A phenylalanine at the very end of the target chain lay among framework and CDR side chains of the starting nanobody. The target was a winged helix-turn-helix domain-containing protein from Bacteroidota, possibly a single domain of it. All structures here were modelled, and every reported effect on binding came from a computed assessment of the interface rather than an experiment.

Target sequence: MNKKSIGTNAGIIWNLLNNNQRWNIKQLCKNSGLSEKEVYSAIGWLARENKIEIEKSSDGDEDFYLVIEYYF

Starting nanobody: EVQLVESGGGLVQAGGFLRLSCELRGSGSKVYLEAWFRQAPGKEREFVAGMDFNGNTEEFVKGRFTISRDNAKSTVYLQMSSLKPEDTAIYFCARVDVTYDGGIFTPKTYWGRGTQVTVSS

Predicted structure:
């Protein structure tokens, strides 16, 4: 795993979460085909760019969804 | 490519109501922000309300203007109530699409031509 693959994996996660999707880590791994380590590193990439939010559910699981903060 | 077409403006008495519409024509990104701005003569364009692709809203005309969207019609609305003469302006619809490719996020901004709202006392 290197910087190029992390950026590519971020694109995979971005495309799974676009269209207003909320998924947990298990769903992201299953639908991306990436390991948990690869998914979390991709999430870190998106988080650094302020493109993803992490929300804890009532049962303690984490849900991930895309956000946008561009101004006109 | 995206085009934004505003409608619903006009002349209304103070205290009245209007609903502005902004239809998106073409295909946009699945990650986007939509907004209404207004510009009165001699003033800078100002933000009125916005809604992101998740449905989160931000509304600067406290308690009087509400942004909403009908995804089936590809249309965003500005519901204007309790209108005052100081609301007189050209109202613009705007959209920012965001794409990700090659490790880079790319925003693209679209503006409508505007629709006039005139509130008489």
């Amino acid at each position: 795993m290197n910087k190029k693959s992390i950026g590519t994996n971020a694109g995979i996660i971005w495309n799974l979460l676009n269209n207003n999707q909320r998924w947990n880590i298990k769903q992201l791994c299953k639908n991306s085909g990436l390991s948990e380590k690869e998914v979390y590193s991709a999430i870190g990439w998106l988080a650094r760019e302020n493109k993803i939010e992490i929300e804890k559910s009532s049962d303690g699981d984490e849900d991930f969804y895309l956000v946008i903060e561009y101004y006109f | 490519e995206v085009q934004l077409v505003e409608s619903g403006g006009g002349l209304v008495q103070a205290g009245g109501f209007l609903r502005l519409s902004c239809e998106l024509r073409g295909s946009g990104s699945k990650v986007y922000l939509e907004a209404w701005f207004r510009q009165a003569p001699g003033k800078e364009r100002e933000f009125v309300a916005g809604m992101d692709f998740n449905g989160n809203t931000e509304e600067f005309v406290k308690g009087r203007f509400t942004i909403s969207r009908d995804n089936a019609k590809s249309t965003v609305y500005l519901q204007m109530s309790s209108l005052k003469p100081e609301d007189t302006a050209i109202y613009f619809c705007a959209r920012v699409d965001v794409t990700y490719d090659g490790g880079i996020f790319t925003p693209k901004t679209y503006w409508g031509r505007g629709t006039q709202v005139t509130v008489s006392s």

Numbering is sequential along each chain, not by an antibody scheme. All mutations were in the binder, and each candidate was made from and compared with the parent sequence, the best design up to that point.

## Candidate 1

R95P, G103N and F105R together ranked far lower than the starting sequence. In CDR3, Phe105 had rested against target Trp14, Leu46, Glu49 and Lys51, while Arg95 and Gly103 only grazed the target. Putting a charge against Trp14 and Leu46 may have been costly, as may proline's constraint on the loop, but the variant could not be placed reliably enough to tell.

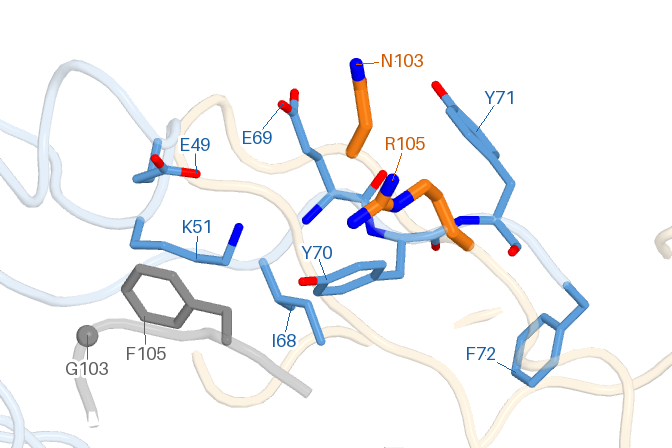
F105R and G103N laid onto the parent's pose near target Glu49, Lys51 and Tyr70, with old side chains gray, new ones orange and target residues blue. Dashes in these pictures mark polar contacts in a single prediction; the text counts only contacts that most of the models share.

## Candidate 2

With N54Q and P107E, the design ranked higher. Binder residue 54 traded a hydrogen bond to the backbone of target Leu66 for contact with target Asn20. Binder Pro107 had leaned on target Tyr70, whereas Glu107 formed a salt bridge with target Lys51. Binder Phe53 also reached target Asn18. The charge pair was a plausible source of the gain, though neither mutation was isolated here. Both entered the parent sequence.

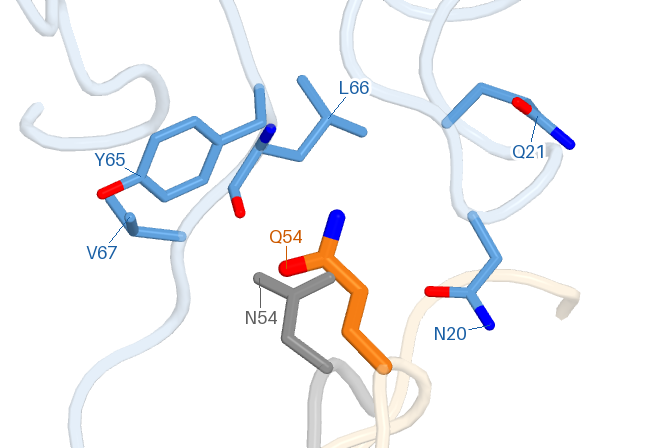
N54Q beside target Asn20, Tyr65 and Leu66.

## Candidate 3

The combination of A35W, R95Y and E107N ranked far lower, and no dependable complex emerged. Binder Ala35 had sat against target Phe72, which Arg95 brushed, so larger rings may have crowded that residue. Neutral Asn107 also could not keep the salt bridge to target Lys51.

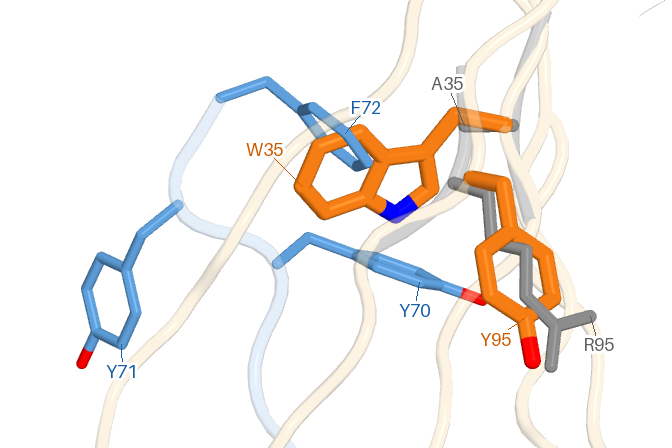
A35W and R95Y superimposed on the parent's pose near target Tyr70, Tyr71 and Phe72.

## Candidate 4

K30G, Q54N and F105L dropped the design far down the ranking and left its placement uncertain. Binder Lys30 and Gln54 had met target Asn18 and Asn20, respectively. Leucine at 105 remained hydrophobic but perhaps covered the patch around target Trp14 less well than a flat ring. The individual effects could not be separated.

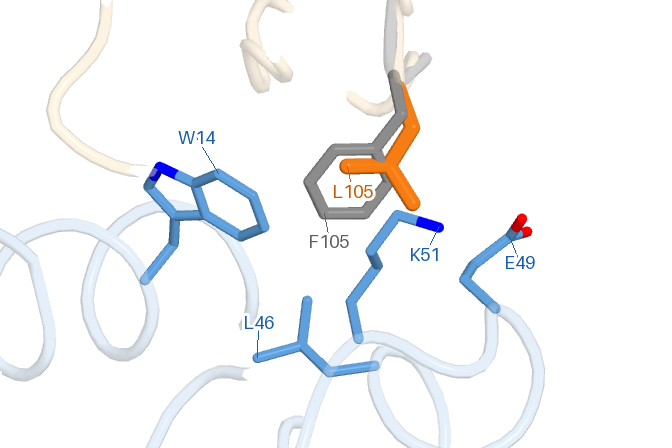
F105L with target Trp14, Leu46, Glu49 and Lys51.

## Candidate 5

E58L left the rank about unchanged. In CDR2, Glu58 had made no lasting contact, while Leu58 reached target Tyr70. Hydrogen bonds also appeared from binder Gln54 to target Asn20 and from the backbone of binder Asn56 to Tyr70. These additions brought no evident advantage, and the mutation was not kept.

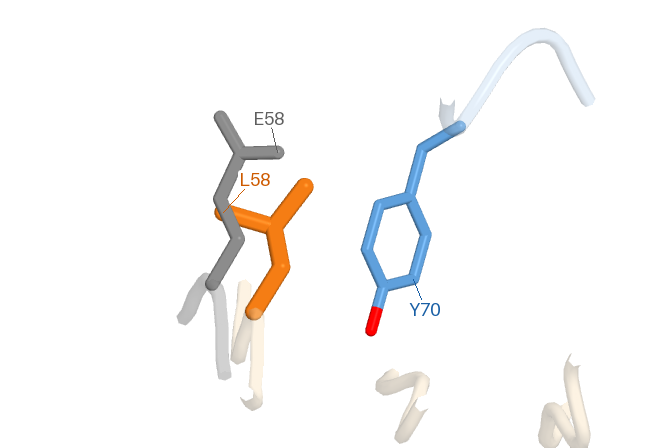
E58L next to target Tyr70.

## Candidate 6

L33I with D52S ranked about level with the parent sequence. Ile33 in CDR1 met target Ile68, Tyr70 and Phe72 just as leucine had, consistent with their similar size and hydrophobicity. Binder residue 52 only skimmed target Ile68 in either form. The backbone of binder Gln54 gained a hydrogen bond to target Asn20, but neither mutation was carried forward.

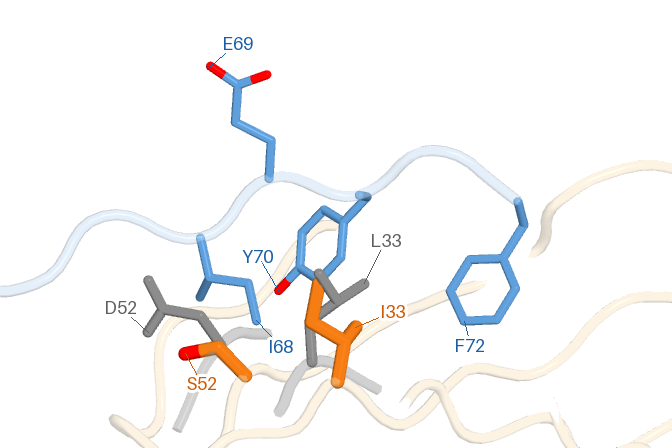
L33I and D52S near target Ile68, Tyr70 and Phe72.

## Candidate 7

Pairing F53W with F105L gave a far lower rank. Phe53 in CDR2 had lain against target Asn18 and Leu66, and binder Phe105 against the target's Trp14 patch. Tryptophan may have been too bulky or leucine too small, though there was no trustworthy structure to check.

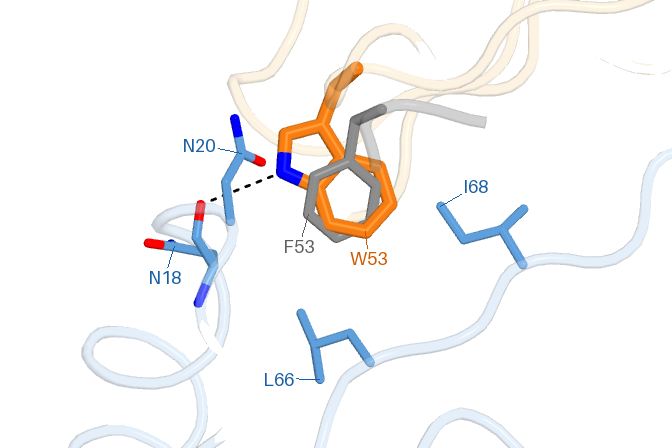
F53W among target Asn18, Asn20, Leu66 and Ile68.

## Candidate 8

V98F made little difference to the rank. Val98 in CDR3 had touched target Ile68, and the ring extended to Trp14 and Tyr70 as well. Among other shifts, binder Tyr100 lost its hold on target Gly7 and Ala10 while gaining Asn15 and Leu46. Gains and losses may have cancelled, and valine stayed.

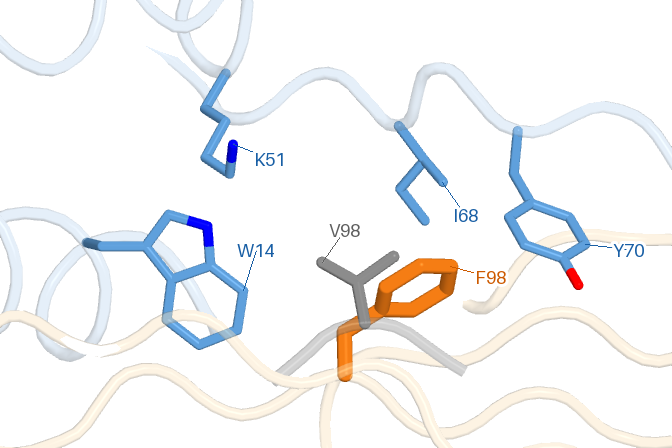
V98F with target Trp14, Ile68 and Tyr70.

## Candidate 9

M51F ranked higher and joined the parent sequence. Neither side chain at this CDR2 position contacted the target consistently. However, binder Val31 gained contact with target Leu66 and Ile68, and binder Phe53 with target Asn20. The ring may have acted indirectly, by settling the neighbouring loops.

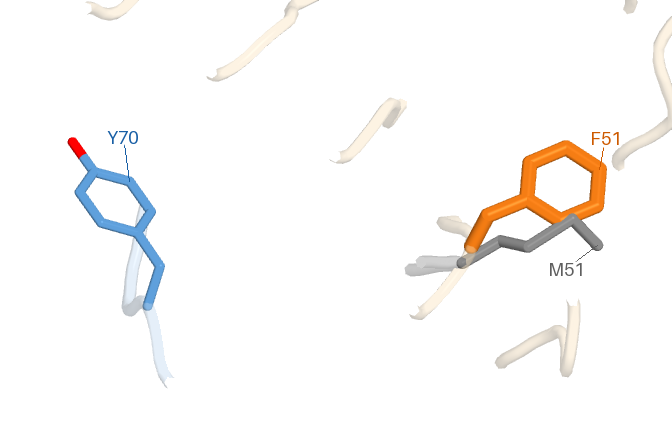
M51F shown with target Tyr70.

## Candidate 10

A candidate carrying L33Y, F53Y and T99L ranked far lower, with no convincing bound arrangement. Binder Leu33 and Phe53 had both pressed on target Ile68, with Phe53 also spanning Asn18, Asn20 and Leu66. Binder Thr99 had scarcely reached target Trp14. Added bulk and hydroxyl groups perhaps suited the nonpolar surface at Ile68 poorly.

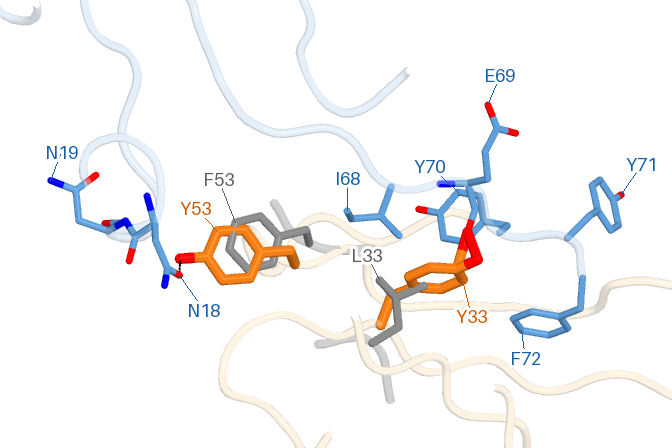
F53Y and L33Y near target Asn18, Ile68 and Tyr70.

## Candidate 11

K30I, E34Q and Q54N ranked far below the parent sequence. Binder Gln54 had lain on target Tyr65 and hydrogen-bonded to the Leu66 backbone, while its own backbone bonded to target Asn20. In CDR1, Lys30 and Glu34 had made little or no contact. Removing their charges might have disturbed the loop, but the new geometry was unresolved.

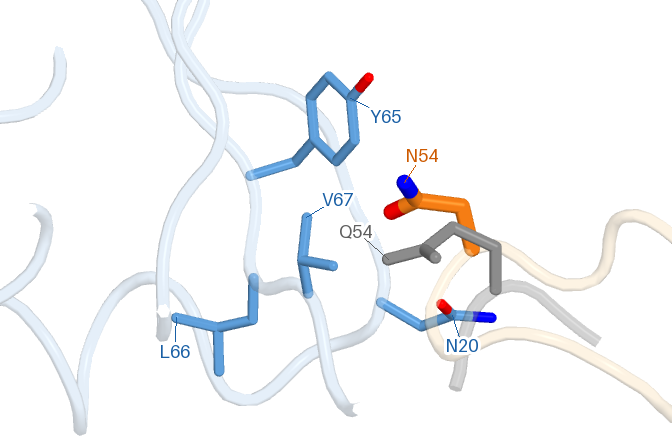
Q54N beside target Asn20, Tyr65 and Leu66.

## Candidate 12

On its own, Q54N ranked lower. Asparagine, shorter by a methylene, only grazed target Asn20, Tyr65 and Leu66, and the glutamine's hydrogen bonds were gone. In this parent the extra reach seemed useful. The steeper fall of candidate 11 suggested an added cost from its CDR1 mutations.

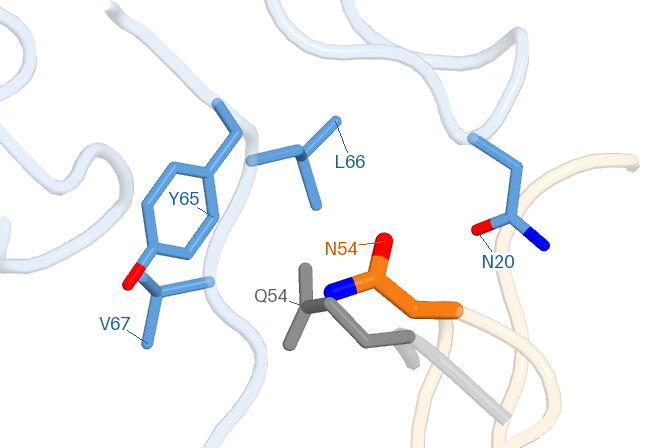
Q54N with target Asn20, Tyr65, Leu66 and Val67.

## Candidate 13

After Y32F, F53W and V98A, the rank was far lower and the binding mode unclear. Binder Tyr32 had been marginal to the interface, but Phe53 and Val98 had both met target Ile68, and Val98 also Trp14. Alanine could have left a gap and tryptophan could have crowded its neighbours, though neither was tested alone.

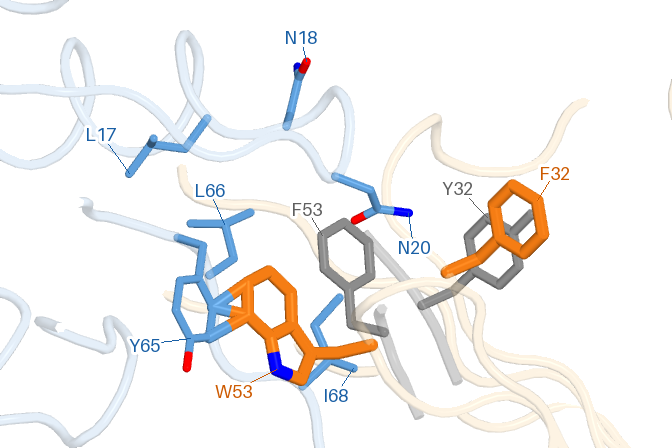
F53W and Y32F near target Asn18, Leu66 and Ile68.

## Candidate 14

A94S, Y100R and F105I ranked far lower, yielding no credible pose. Binder Tyr100 had covered target Ala10, Gly11 and Trp14 and hydrogen-bonded to Trp45 and the Gly7 backbone. Flexible, charged arginine was unlikely to reproduce that fit. The other mutations put a hydroxyl by target Phe72 and removed a ring from the Trp14 patch, so any of them could have contributed.

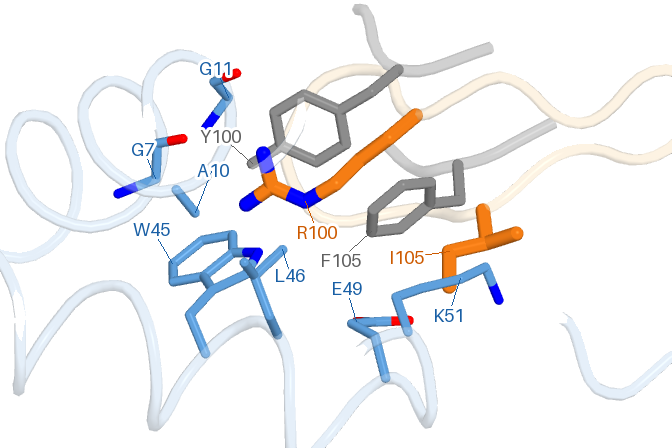
Y100R and F105I overlaid on the parent's pose near target Gly7, Gly11, Trp45 and Leu46.

## Candidate 15

Q54N plus V98L ranked far lower, a larger fall than Q54N alone. Binder Val98 had fitted against target Trp14 and Ile68, and the variant's contacts could not be established. Leucine apparently added a cost in this setting. Since phenylalanine had been tolerated in an earlier parent, size alone was an unlikely explanation.

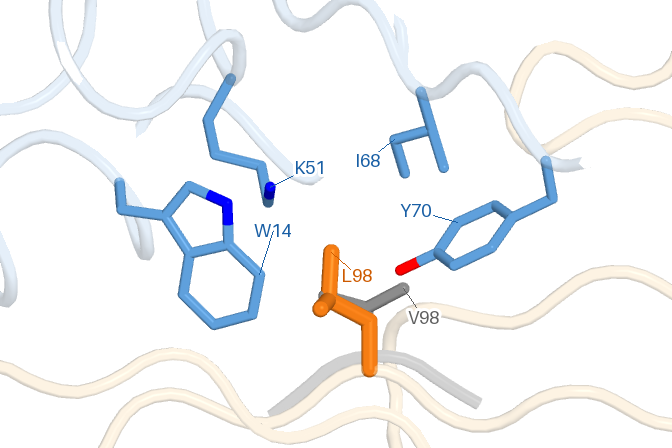
V98L with target Trp14, Lys51 and Ile68.

## Candidate 16

The single mutation V31M ranked far lower. Met31 in CDR1 kept valine's contacts with target Trp14, Asn18 and Leu66 but lost Ile68. Binder Phe53 came away from target Asn18 and Asn20, and binder Gln54 lost its bond to the Leu66 backbone. In this parent, the longer side chain appeared to unsettle CDR2.

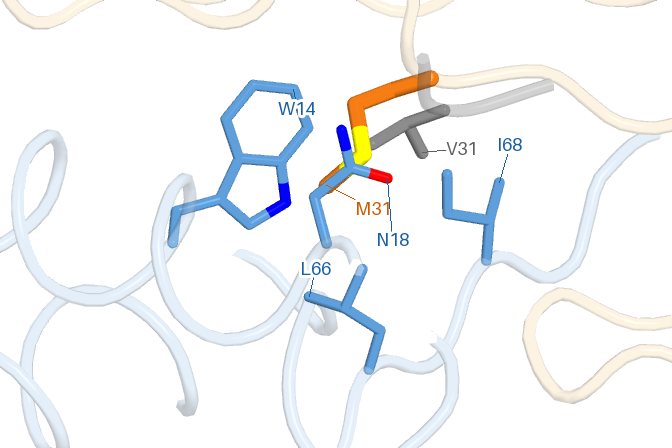
V31M among target Trp14, Asn18, Leu66 and Ile68.

## Candidate 17

Combined, V31M and Q54N ranked lower, though less severely than V31M alone. Binder Met31 again missed target Ile68, as now did Leu33, and Phe53 again lost target Asn18 and Asn20. Binder Asn54 kept the backbone bond to Asn20 and touched target Leu66 without bonding to it. The shorter residue may have partly accommodated methionine.

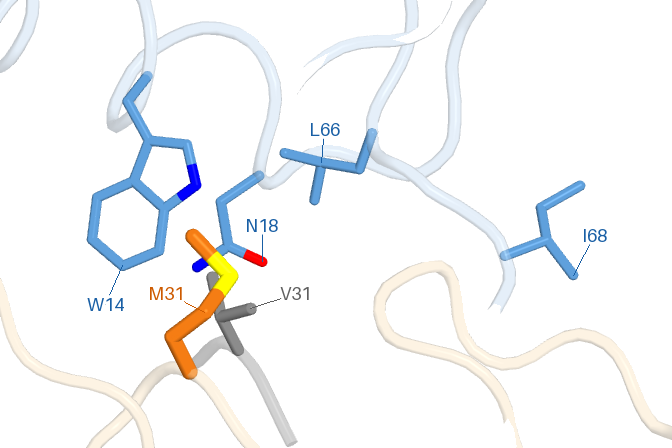
V31M beside target Trp14, Asn18 and Leu66.

## Candidate 18

V31M, G50D and Q54N together ranked higher, and all were kept. Binder Met31 now lay against target Trp14, Lys51 and Leu66, and Asn54 hydrogen-bonded to the Leu66 backbone. Binder Phe53 exchanged target Asn18 and Asn20 for Val67, while binder Val98 exchanged target Trp14 for Lys51.

Only G50D distinguished this candidate from the previous one, so it accounted for the reversal in this background. Yet neither glycine nor aspartate at that CDR2 position held a contact with the target. Aspartate may have reshaped the loop to suit Met31 and Asn54.

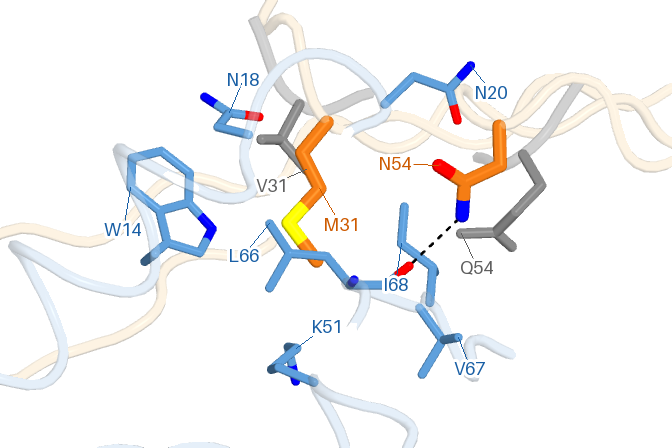
V31M and Q54N with target Trp14, Lys51, Leu66 and Val67.

## The resulting design

Candidate 18 was the best overall and ranked far higher than the start, with moderate confidence in its predicted interface. It carried V31M, G50D, M51F and P107E, and position 54 had returned to asparagine.

Final sequence: EVQLVESGGGLVQAGGFLRLSCELRGSGSKMYLEAWFRQAPGKEREFVADFDFNGNTEEFVKGRFTISRDNAKSTVYLQMSSLKPEDTAIYFCARVDVTYDGGIFTEKTYWGRGTQVTVSS

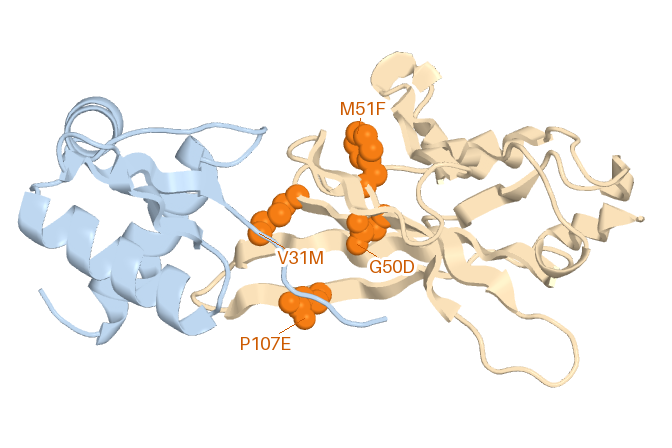
The whole final complex, with the target pale blue, the binder pale orange and side chains that differ from the start as orange spheres.

## What the predictions favored

The predictions favored aromatic CDR3 residues against the target's helices: Tyr100 for its ring and its hydrogen bonds to target Gly7 and Trp45, and Phe105 for the patch at target Trp14 and Leu46. Target Phe72 was housed by small binder residues, Ala35 and Ala94, together with Leu33, Phe37, Val96, Thr109 and Trp111. Along target Leu66 to Ile68, the preferred binder had hydrophobic side chains at 31, 33, 53 and 98, and an amide at 54 that could reach the Leu66 backbone. An acidic residue at binder position 107 complemented target Lys51.

The rankings argued against replacing binder Tyr100 or Phe105 and against enlarging Ala35 or Phe53, although that evidence came only from combined mutations. Extra contacts alone were not enough to improve predicted binding. Binder positions 50 and 51 mattered without steady contact, and the choices at 31 and 54 depended on context: valine and glutamine were favored with Gly50, and the methionine and asparagine pair only alongside Asp50.